Designing a nanobody against an acyl carrier protein

The nanobody covers a helical stretch of an acyl carrier protein from Bacteroidota, along with the loops on either side. This surface mixes exposed hydrophobic side chains with charged ones, most of them acidic. Every structure and outcome here is computed, and none rests on a binding measurement.

Target sequence: MNEEKLIEIVIEILKNAKKQIPANISMNMDLRNDLGLDSFNLAEMTVRIEDITGIDVFEAGVISTLQDAINRLK

Starting nanobody: QVQLQESGGGLVQAGGSLRLSCAASGNISNIIATGWYRQAPGKEREFVAGILRGGITDYADSVKGRFTISRDNAKNTVYLQMNSLKPEDTAVYYCAVRFKLSRRRYRYYDYWGQGTQVTVSS

Structure prediction before any mutation:
């Protein structure tokens, strides 16, 4: 799992939820406040990440940004 | 299998409060998020508030500071405390849970409650 793949997952979730997709997604964007992901969107993100990596990125607690999520996958 | 029991809706004057409950029973270990959506007449269903398995909460901007979502793990019940209610909050409120399917692939499945009417009069 790398940054590019994680960004692709977020874009697909936003598209399926019929939400606005930012033109330039950066790794320091806040999952909730910048990307607009609600709890159900984050639950889907968690499932997709776990399907690829075997890791639940929320298991150890709160994450705020895409960078935080990547850091838990190392 | 999971069952949801919603309660707490009704009619209230503007500025008043209501507390919605969503009790889950059955095989609840795979629930990864619980939350509330609402639908006013002629409008699409919109997100109100949610809580993830780890306790992280989210709110729609229109309800921040007025609504509080919480979970009682001993009762497997999620509450939505709605304070400072406005006529614009009038809607059918749906409890929803998102499940992680654990058998063959990591996918989610959503269960919805039957909905409870909240009416806020001016």
């Amino acid at each position: 799992m790398n940054e590019e793949k994680l960004i692709e997952i977020v874009i697909e979730i936003l598209k399926n939820a019929k939400k606005q997709i930012p033109a330039n997604i950066s790794m320091n964007m806040d999952l909730r406040n910048d990307l607009g992901l609600d709890s159900f969107n984050l639950a889907e993100m968690t499932v997709r990440i776990e399907d690829i990596t075997g890791i639940d990125v929320f298991e150890a607690g709160v994450i705020s940004t895409l960078q935080d999520a990547i850091n838990r996958l190392k | 299998q999971v069952q949801l029991q919603e309660s707490g809706g009704g009619l209230v004057q503007a500025g008043g409060s209501l507390r919605l409950s969503c009790a889950a029973s059955g095989n609840i270990s795979n629930i990864i998020a619980t939350g509330w959506y609402r639908q006013a007449p002629g409008k699409e269903r919109e997100f109100v508030a949610g809580i993830l398995r780890g306790g992280i909460t989210d709110y729609a901007d229109s309800v921040k500071g007025r609504f509080t979502i919480s979970r009682d793990n001993a009762k497997n019940t999620v509450y939505l405390q709605m304070n400072s209610l406005k006529p614009e909050d009038t809607a059918v409120y749906y409890c929803a849970v998102r499940f992680k399917l654990s058998r063959r692939r990591y996918r989610y499945y959503d269960y919805w409650g039957q909905g409870t009417q909240v009416t806020v009069s001016s």

Residues are numbered sequentially along each chain, not by an antibody scheme. Each variant is compared with the parent sequence, meaning the best design up to that point. All substitutions are in the binder.

1. What happens with T34->P in CDR1 and G50->D in CDR2? The variant is a poorer predicted binder, so the parent sequence stays. In the parent, T34 grazes target F40 and the backbone of G50 hydrogen-bonds to target S39. The variant has no reliable pose. Proline may distort the backbone, or aspartate may be repelled by nearby target D38, but the effects cannot be separated.

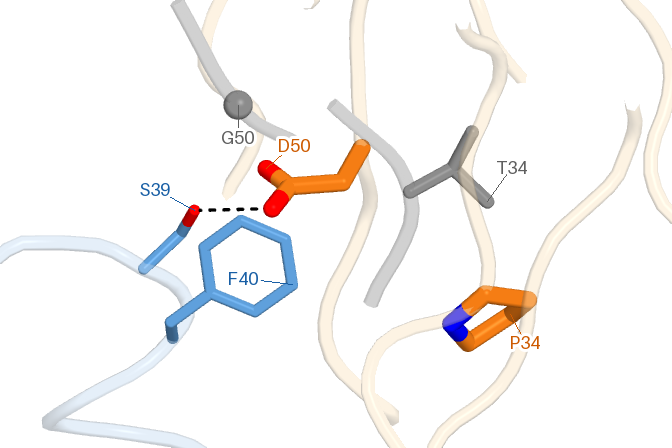
T34->P and G50->D beside target S39 and F40, with old side chains gray, new ones orange and target residues blue. Throughout, dashed lines are the polar contacts of just the one model drawn; the text follows the consensus of the predictions, so the two can differ.

2. How does G50->L fare alongside Y106->F in CDR3? The pair underperforms in silico and is dropped. Binder G50 starts against target S39, and Y106 against target D51, but the variant cannot be placed with confidence. Leucine adds bulk where there may be little room, while phenylalanine removes a hydroxyl near an acid. Either could be responsible.

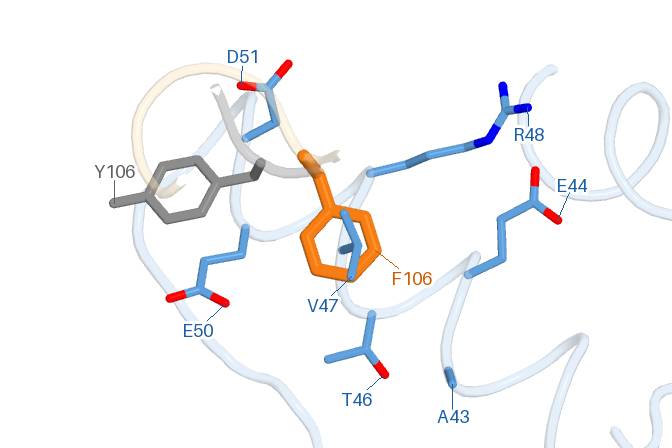
Y106->F overlaid on the earlier pose, near target V47, R48 and D51.

3. What about A33->Q in CDR1 with K100->R in CDR3? This variant is less likely to bind, by the model, and is set aside. Binder A33 lightly touches target S39, F40 and A43, and K100 rests on target V47. No dependable pose remains. A long polar glutamine may fit poorly in that close space, though the arginine could also contribute.

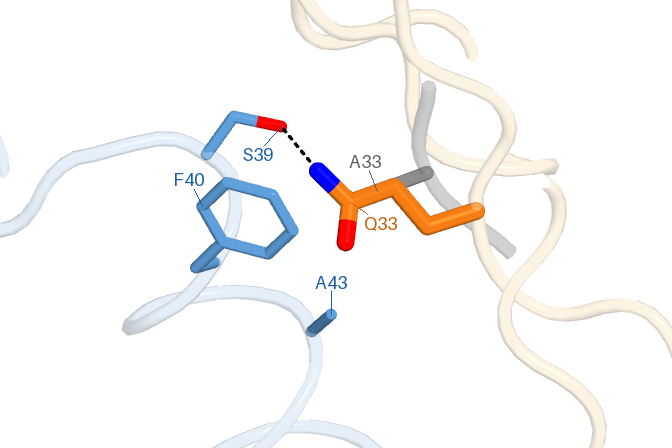
A33->Q beside target S39, F40 and A43.

4. What does A33->P do alone? It makes a poorer predicted binder, and alanine stays. The light contacts with target S39, F40 and A43 give way to an uncertain pose. Proline restricts the backbone and removes its amide hydrogen, which may disturb the end of CDR1.

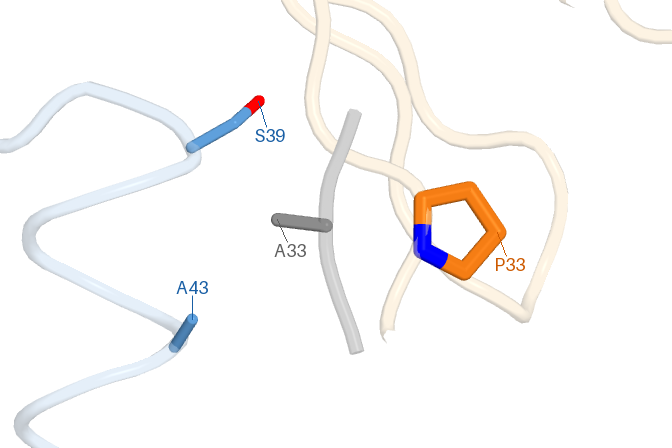
A33->P overlaid on the earlier pose, near target S39 and A43.

5. What comes of G54->S in CDR2 with Y106->H and Y108->F in CDR3? The variant outperforms in silico and becomes the parent sequence. Binder S54 meets target F58, where glycine made no lasting contact. H106 packs against and hydrogen-bonds to target R48, whereas tyrosine lay on D51. F108 keeps the contact with target E44 and adds V47, a natural partner for a nonpolar ring. Any of these could contribute.

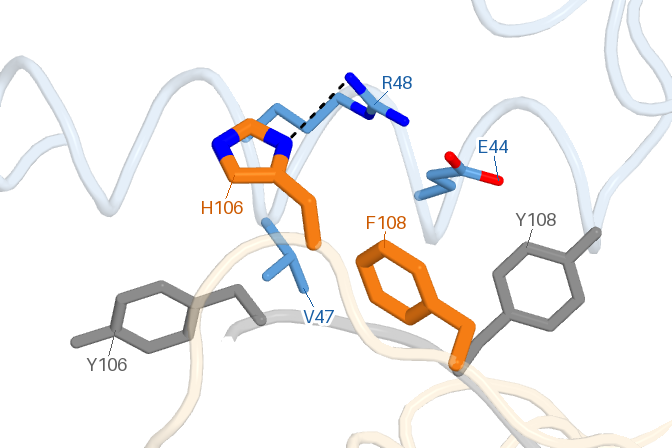
Y106->H and Y108->F near target E44, V47 and R48, with the old binder overlaid on the new pose.

6. What follows from R53->N in CDR2 and R98->F in CDR3? The result is a far poorer predicted binder and is discarded. In the parent, R53 forms salt bridges with target E50 and D56. R98 pairs with target E44, lies against F40 and hydrogen-bonds to its backbone. The variant has no trustworthy pose, plausibly because neither replacement offers a positive charge to this acidic surface.

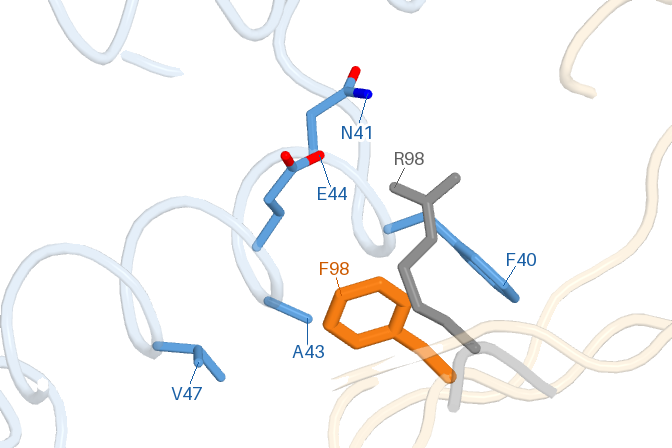
R98->F beside target F40, A43 and E44.

7. What does F108->Y do by itself? It underperforms in silico, so phenylalanine stays. Tyrosine still touches target E44 but loses V47. In CDR2, binder L52 also leaves target L42, S54 leaves F58, and R53 loses its salt bridge to D56. The added hydroxyl seems to shift the fit, which suggests that phenylalanine supplied part of the gain in variant 5.

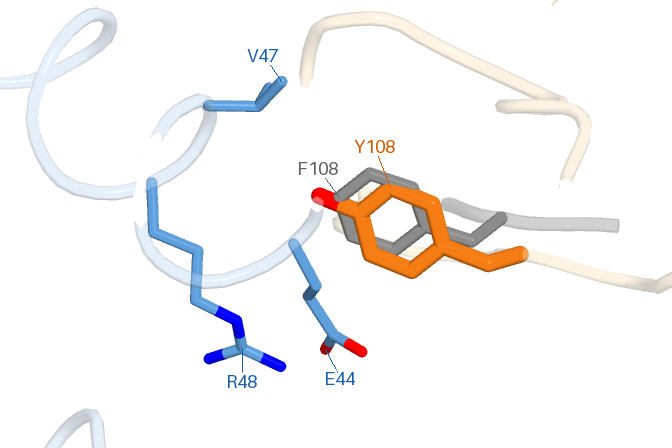
F108->Y beside target E44, V47 and R48.

8. How do G50->E and H106->P fare together? By the model, the variant is much less likely to bind, and it is dropped. The parent's G50 only brushes target S39, while H106 lies against target R48 and hydrogen-bonds to it. No convincing pose survives. Glutamate brings bulk and negative charge toward an acidic face, and proline cannot supply histidine's side-chain hydrogen bond, so both are suspect.

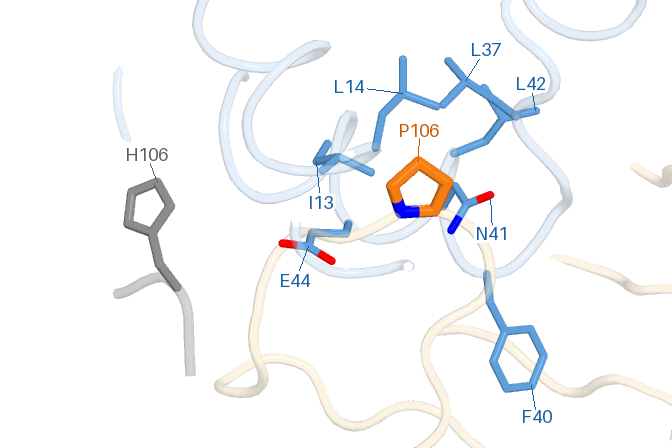
H106->P overlaid on the earlier pose, with target residues including F40, N41, L42 and E44.

9. What is the effect of R98->K with F108->V? The pair gives a poorer predicted binder and is not kept. K98 still lies on target F40 but lacks arginine's backbone hydrogen bond and its salt bridge to target E44, so charge alone does not preserve them. V108 retains target E44 and V47 with a smaller surface. Binder F47, L52 and I56 lose contact with target S39, L42 and G61, respectively. Neither substitution can be singled out.

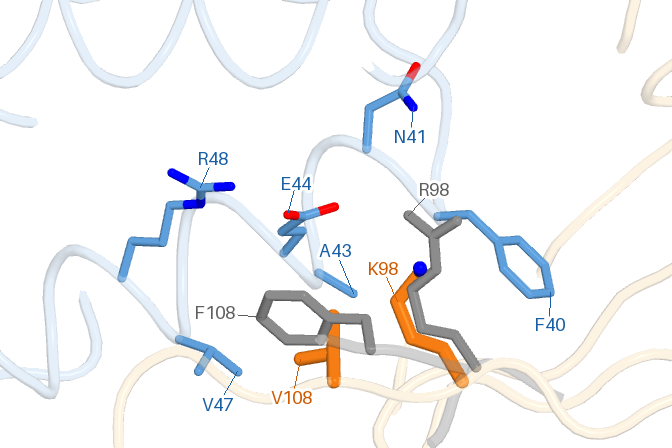
R98->K and F108->V near target F40, E44 and V47.

10. What happens with I56->V in CDR2? This variant is a better predicted binder and takes over as the parent sequence. Valine touches the same target residues as isoleucine, F58, G61 and V62, while binder L52 loses target L42. The shorter side chain may settle more easily against this loop, but the contacts do not explain the gain.

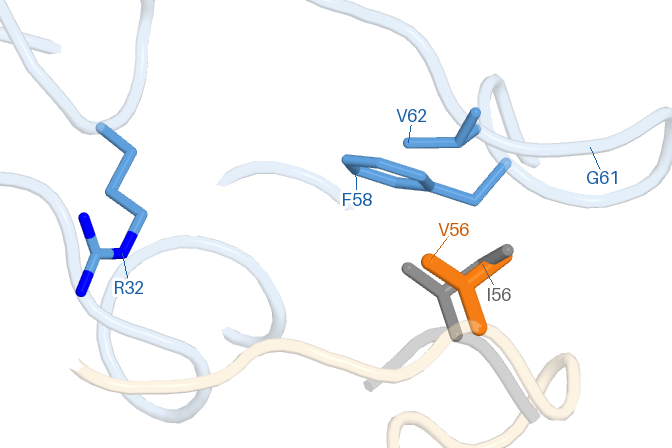
I56->V beside target F58, G61 and V62.

11. What does L52->G do in CDR2? It underperforms in silico by a wide margin, and leucine stays. Leucine rests on target S39, A43 and F58, whereas glycine only skims S39. Binder G50 and D58 gain contacts with target S39, but binder F47 loses it. Binder Y37 also loses a hydrogen bond to target D38, and R53 its salt bridge to target D56. Leucine probably fills a hydrophobic space that steadies its neighbors.

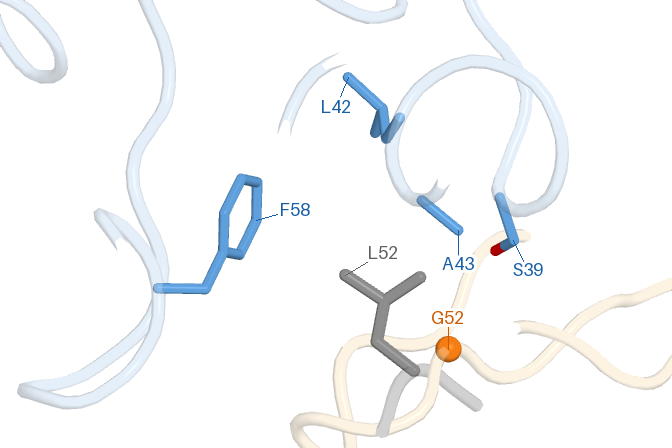
L52->G near target S39, L42, A43 and F58.

12. What about V56->I with H106->F? The model rates this variant less likely to bind, so the parent sequence stands. Isoleucine again meets target F58, G61 and V62. F106 keeps histidine's packing against target R48 and adds D51, and binder D58 gains a hydrogen bond to the backbone of target S39. These additions do not explain the decline, although it agrees with the preference for valine in variant 10.

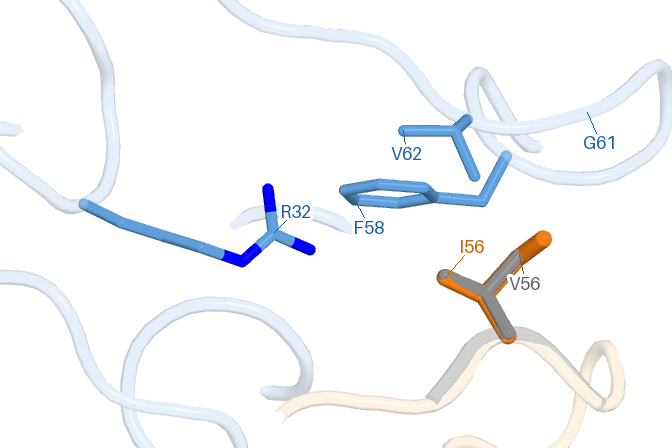
V56->I beside target F58, G61 and V62.

13. How does H106->F fare with F108->Y? This combination is a poorer predicted binder and is set aside. F106 touches target D51 as well as R48, while Y108 keeps target E44 and loses V47, as in variant 7. That loss could account for the result, so the effect of F106 itself remains unclear.

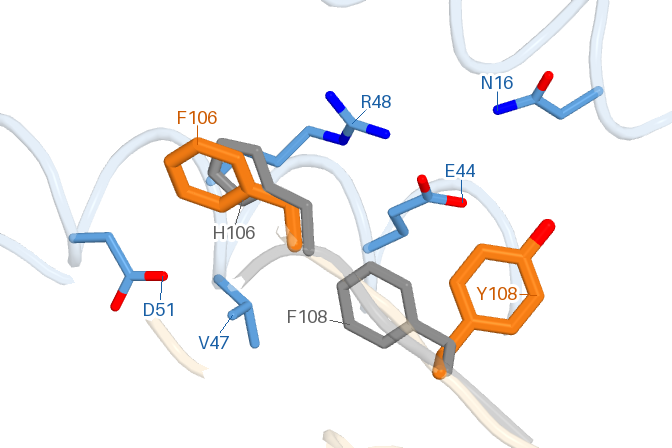
H106->F and F108->Y near target E44, V47, R48 and D51.

14. What comes of D58->G in CDR2? The variant outperforms in silico and is the new parent sequence. Aspartate forms a salt bridge with target R32, whereas glycine merely grazes R32 and S39. Binder H106 regains its hydrogen bond to target R48, and binder D110 leaves target F40. Removing a side chain may relieve crowding, or repulsion from target D38, enough to outweigh the salt bridge.

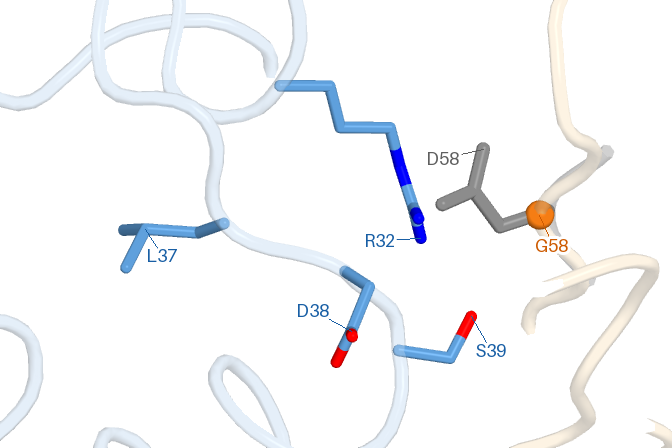
D58->G near target R32, D38 and S39.

15. What happens with I32->L and G35->I in CDR1, plus F108->L? The variant is far less likely to bind, by the model, and is discarded. In the parent, binder I32 lies on target A43 and V47, G35 just reaches target F40, and F108 covers target E44 and V47. The new pose is too uncertain to read. Isoleucine at 35 may crowd F40, and the leucines change the shapes around V47, but no single cause is established.

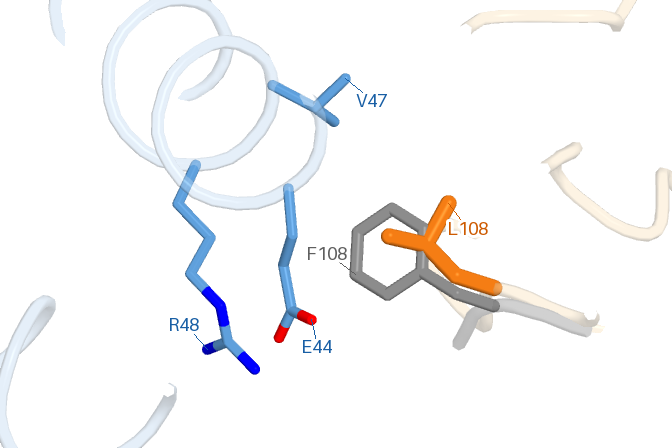
F108->L overlaid on the earlier pose, near target E44, V47 and R48.

16. What do K100->L and Y109->K do in CDR3? They yield a better predicted binder, and both are carried forward. L100 keeps the contact with target V47 but gives up lysine's salt bridge to D51. Binder H106 now hydrogen-bonds to D51, and D110 returns to target F40. Neither residue at 109 holds a steady contact. Leucine may suit V47 better, and K109 preserves the net charge, but their shares are unknown.

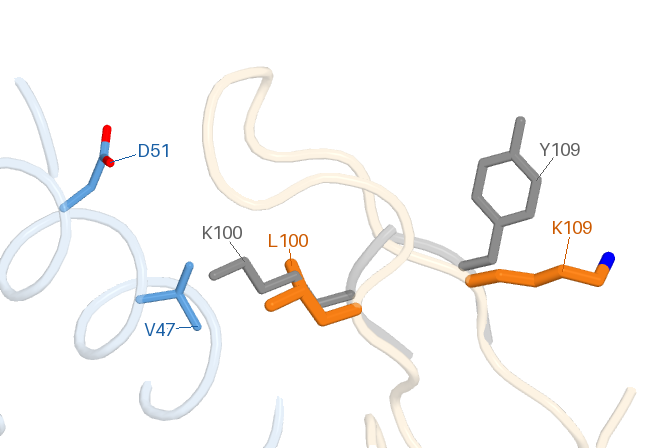
K100->L and Y109->K, shown with target V47 and D51.

17. What about A33->V with T34->S? By the model, this variant is more likely to bind, and it becomes the parent sequence. Alanine packs only against target F40, while valine reaches S39 and A43 too. S34, like threonine, hardly meets F40. Binder F47 gains target F40 and D110 loses it, L52 leaves target S39, and R98 loses its salt bridge to target E44. Compact valine may fill the space without glutamine's length or proline's constraint, though serine could share the credit.

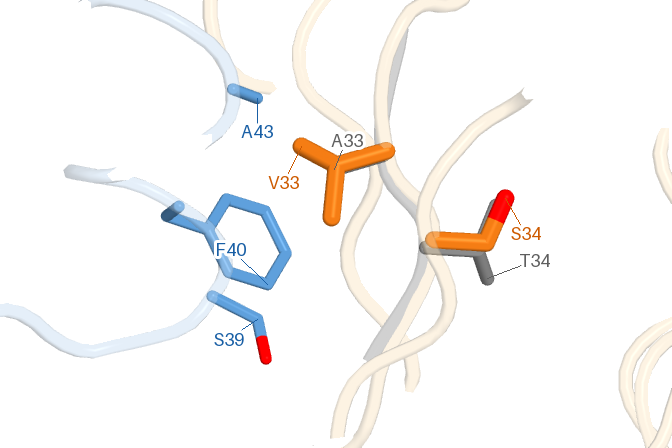
A33->V and T34->S beside target S39, F40 and A43.

18. What does G58->A do? It underperforms in silico, so glycine stays. Both residues make only glancing contact with target R32 and S39, but with alanine, binder F47 no longer rests on target F40. Since glycine also does better than aspartate, this position seems to need either free space or backbone flexibility.

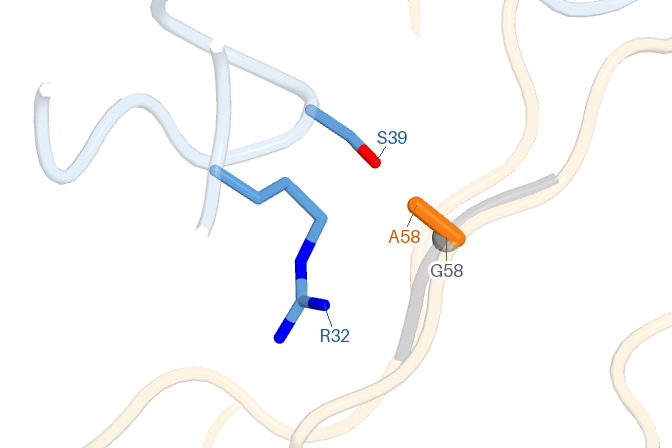
G58->A near target R32 and S39.

The best design overall is variant 17, a far better predicted binder than the starting nanobody, with a confidently modelled interface. It carries A33->V, T34->S, G54->S, I56->V, D58->G, K100->L, Y106->H, Y108->F and Y109->K.

Final nanobody: QVQLQESGGGLVQAGGSLRLSCAASGNISNIIVSGWYRQAPGKEREFVAGILRSGVTGYADSVKGRFTISRDNAKNTVYLQMNSLKPEDTAVYYCAVRFLLSRRRHRFKDYWGQGTQVTVSS

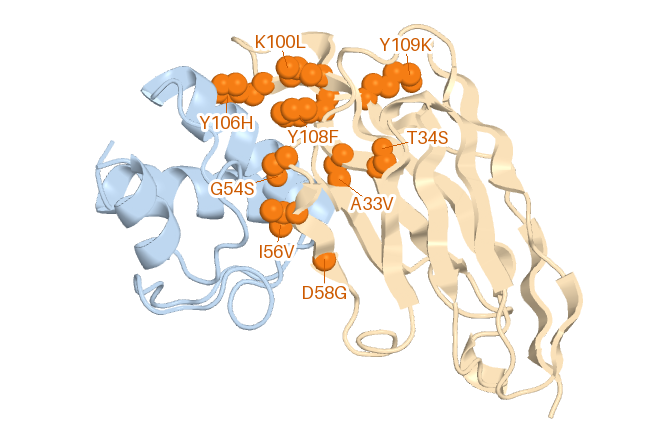
The final complex, with the target pale blue, the binder pale orange and side chains that differ from the start as orange spheres.

For this target, the predictions favor close hydrophobic packing bordered by polar and positive groups. Target F40 is surrounded by binder V33, Y37, F47, A96 and R98, whose arginine also hydrogen-bonds to the F40 backbone. Target A43 and V47 take nonpolar partners in binder I32, V33, L52 and F108. The target loop bearing F58, G61 and V62 suits a compact valine at binder 56, with L52 and S54 also against F58. At the charged margins, binder R53 pairs with target E50 and D56, R103 lies against target D51, and H106 hydrogen-bonds to target R48 and D51.

Single substitutions argue against proline at binder 33, glycine at 52, isoleucine at 56, aspartate or alanine at 58, and tyrosine at 108. Combined substitutions suggest, less firmly, keeping glycine at 35 and 50 and arginine at 53 and 98. Not every salt bridge needs preserving, since those to target R32, D51 and E44 each disappear in a variant that is a better predicted binder.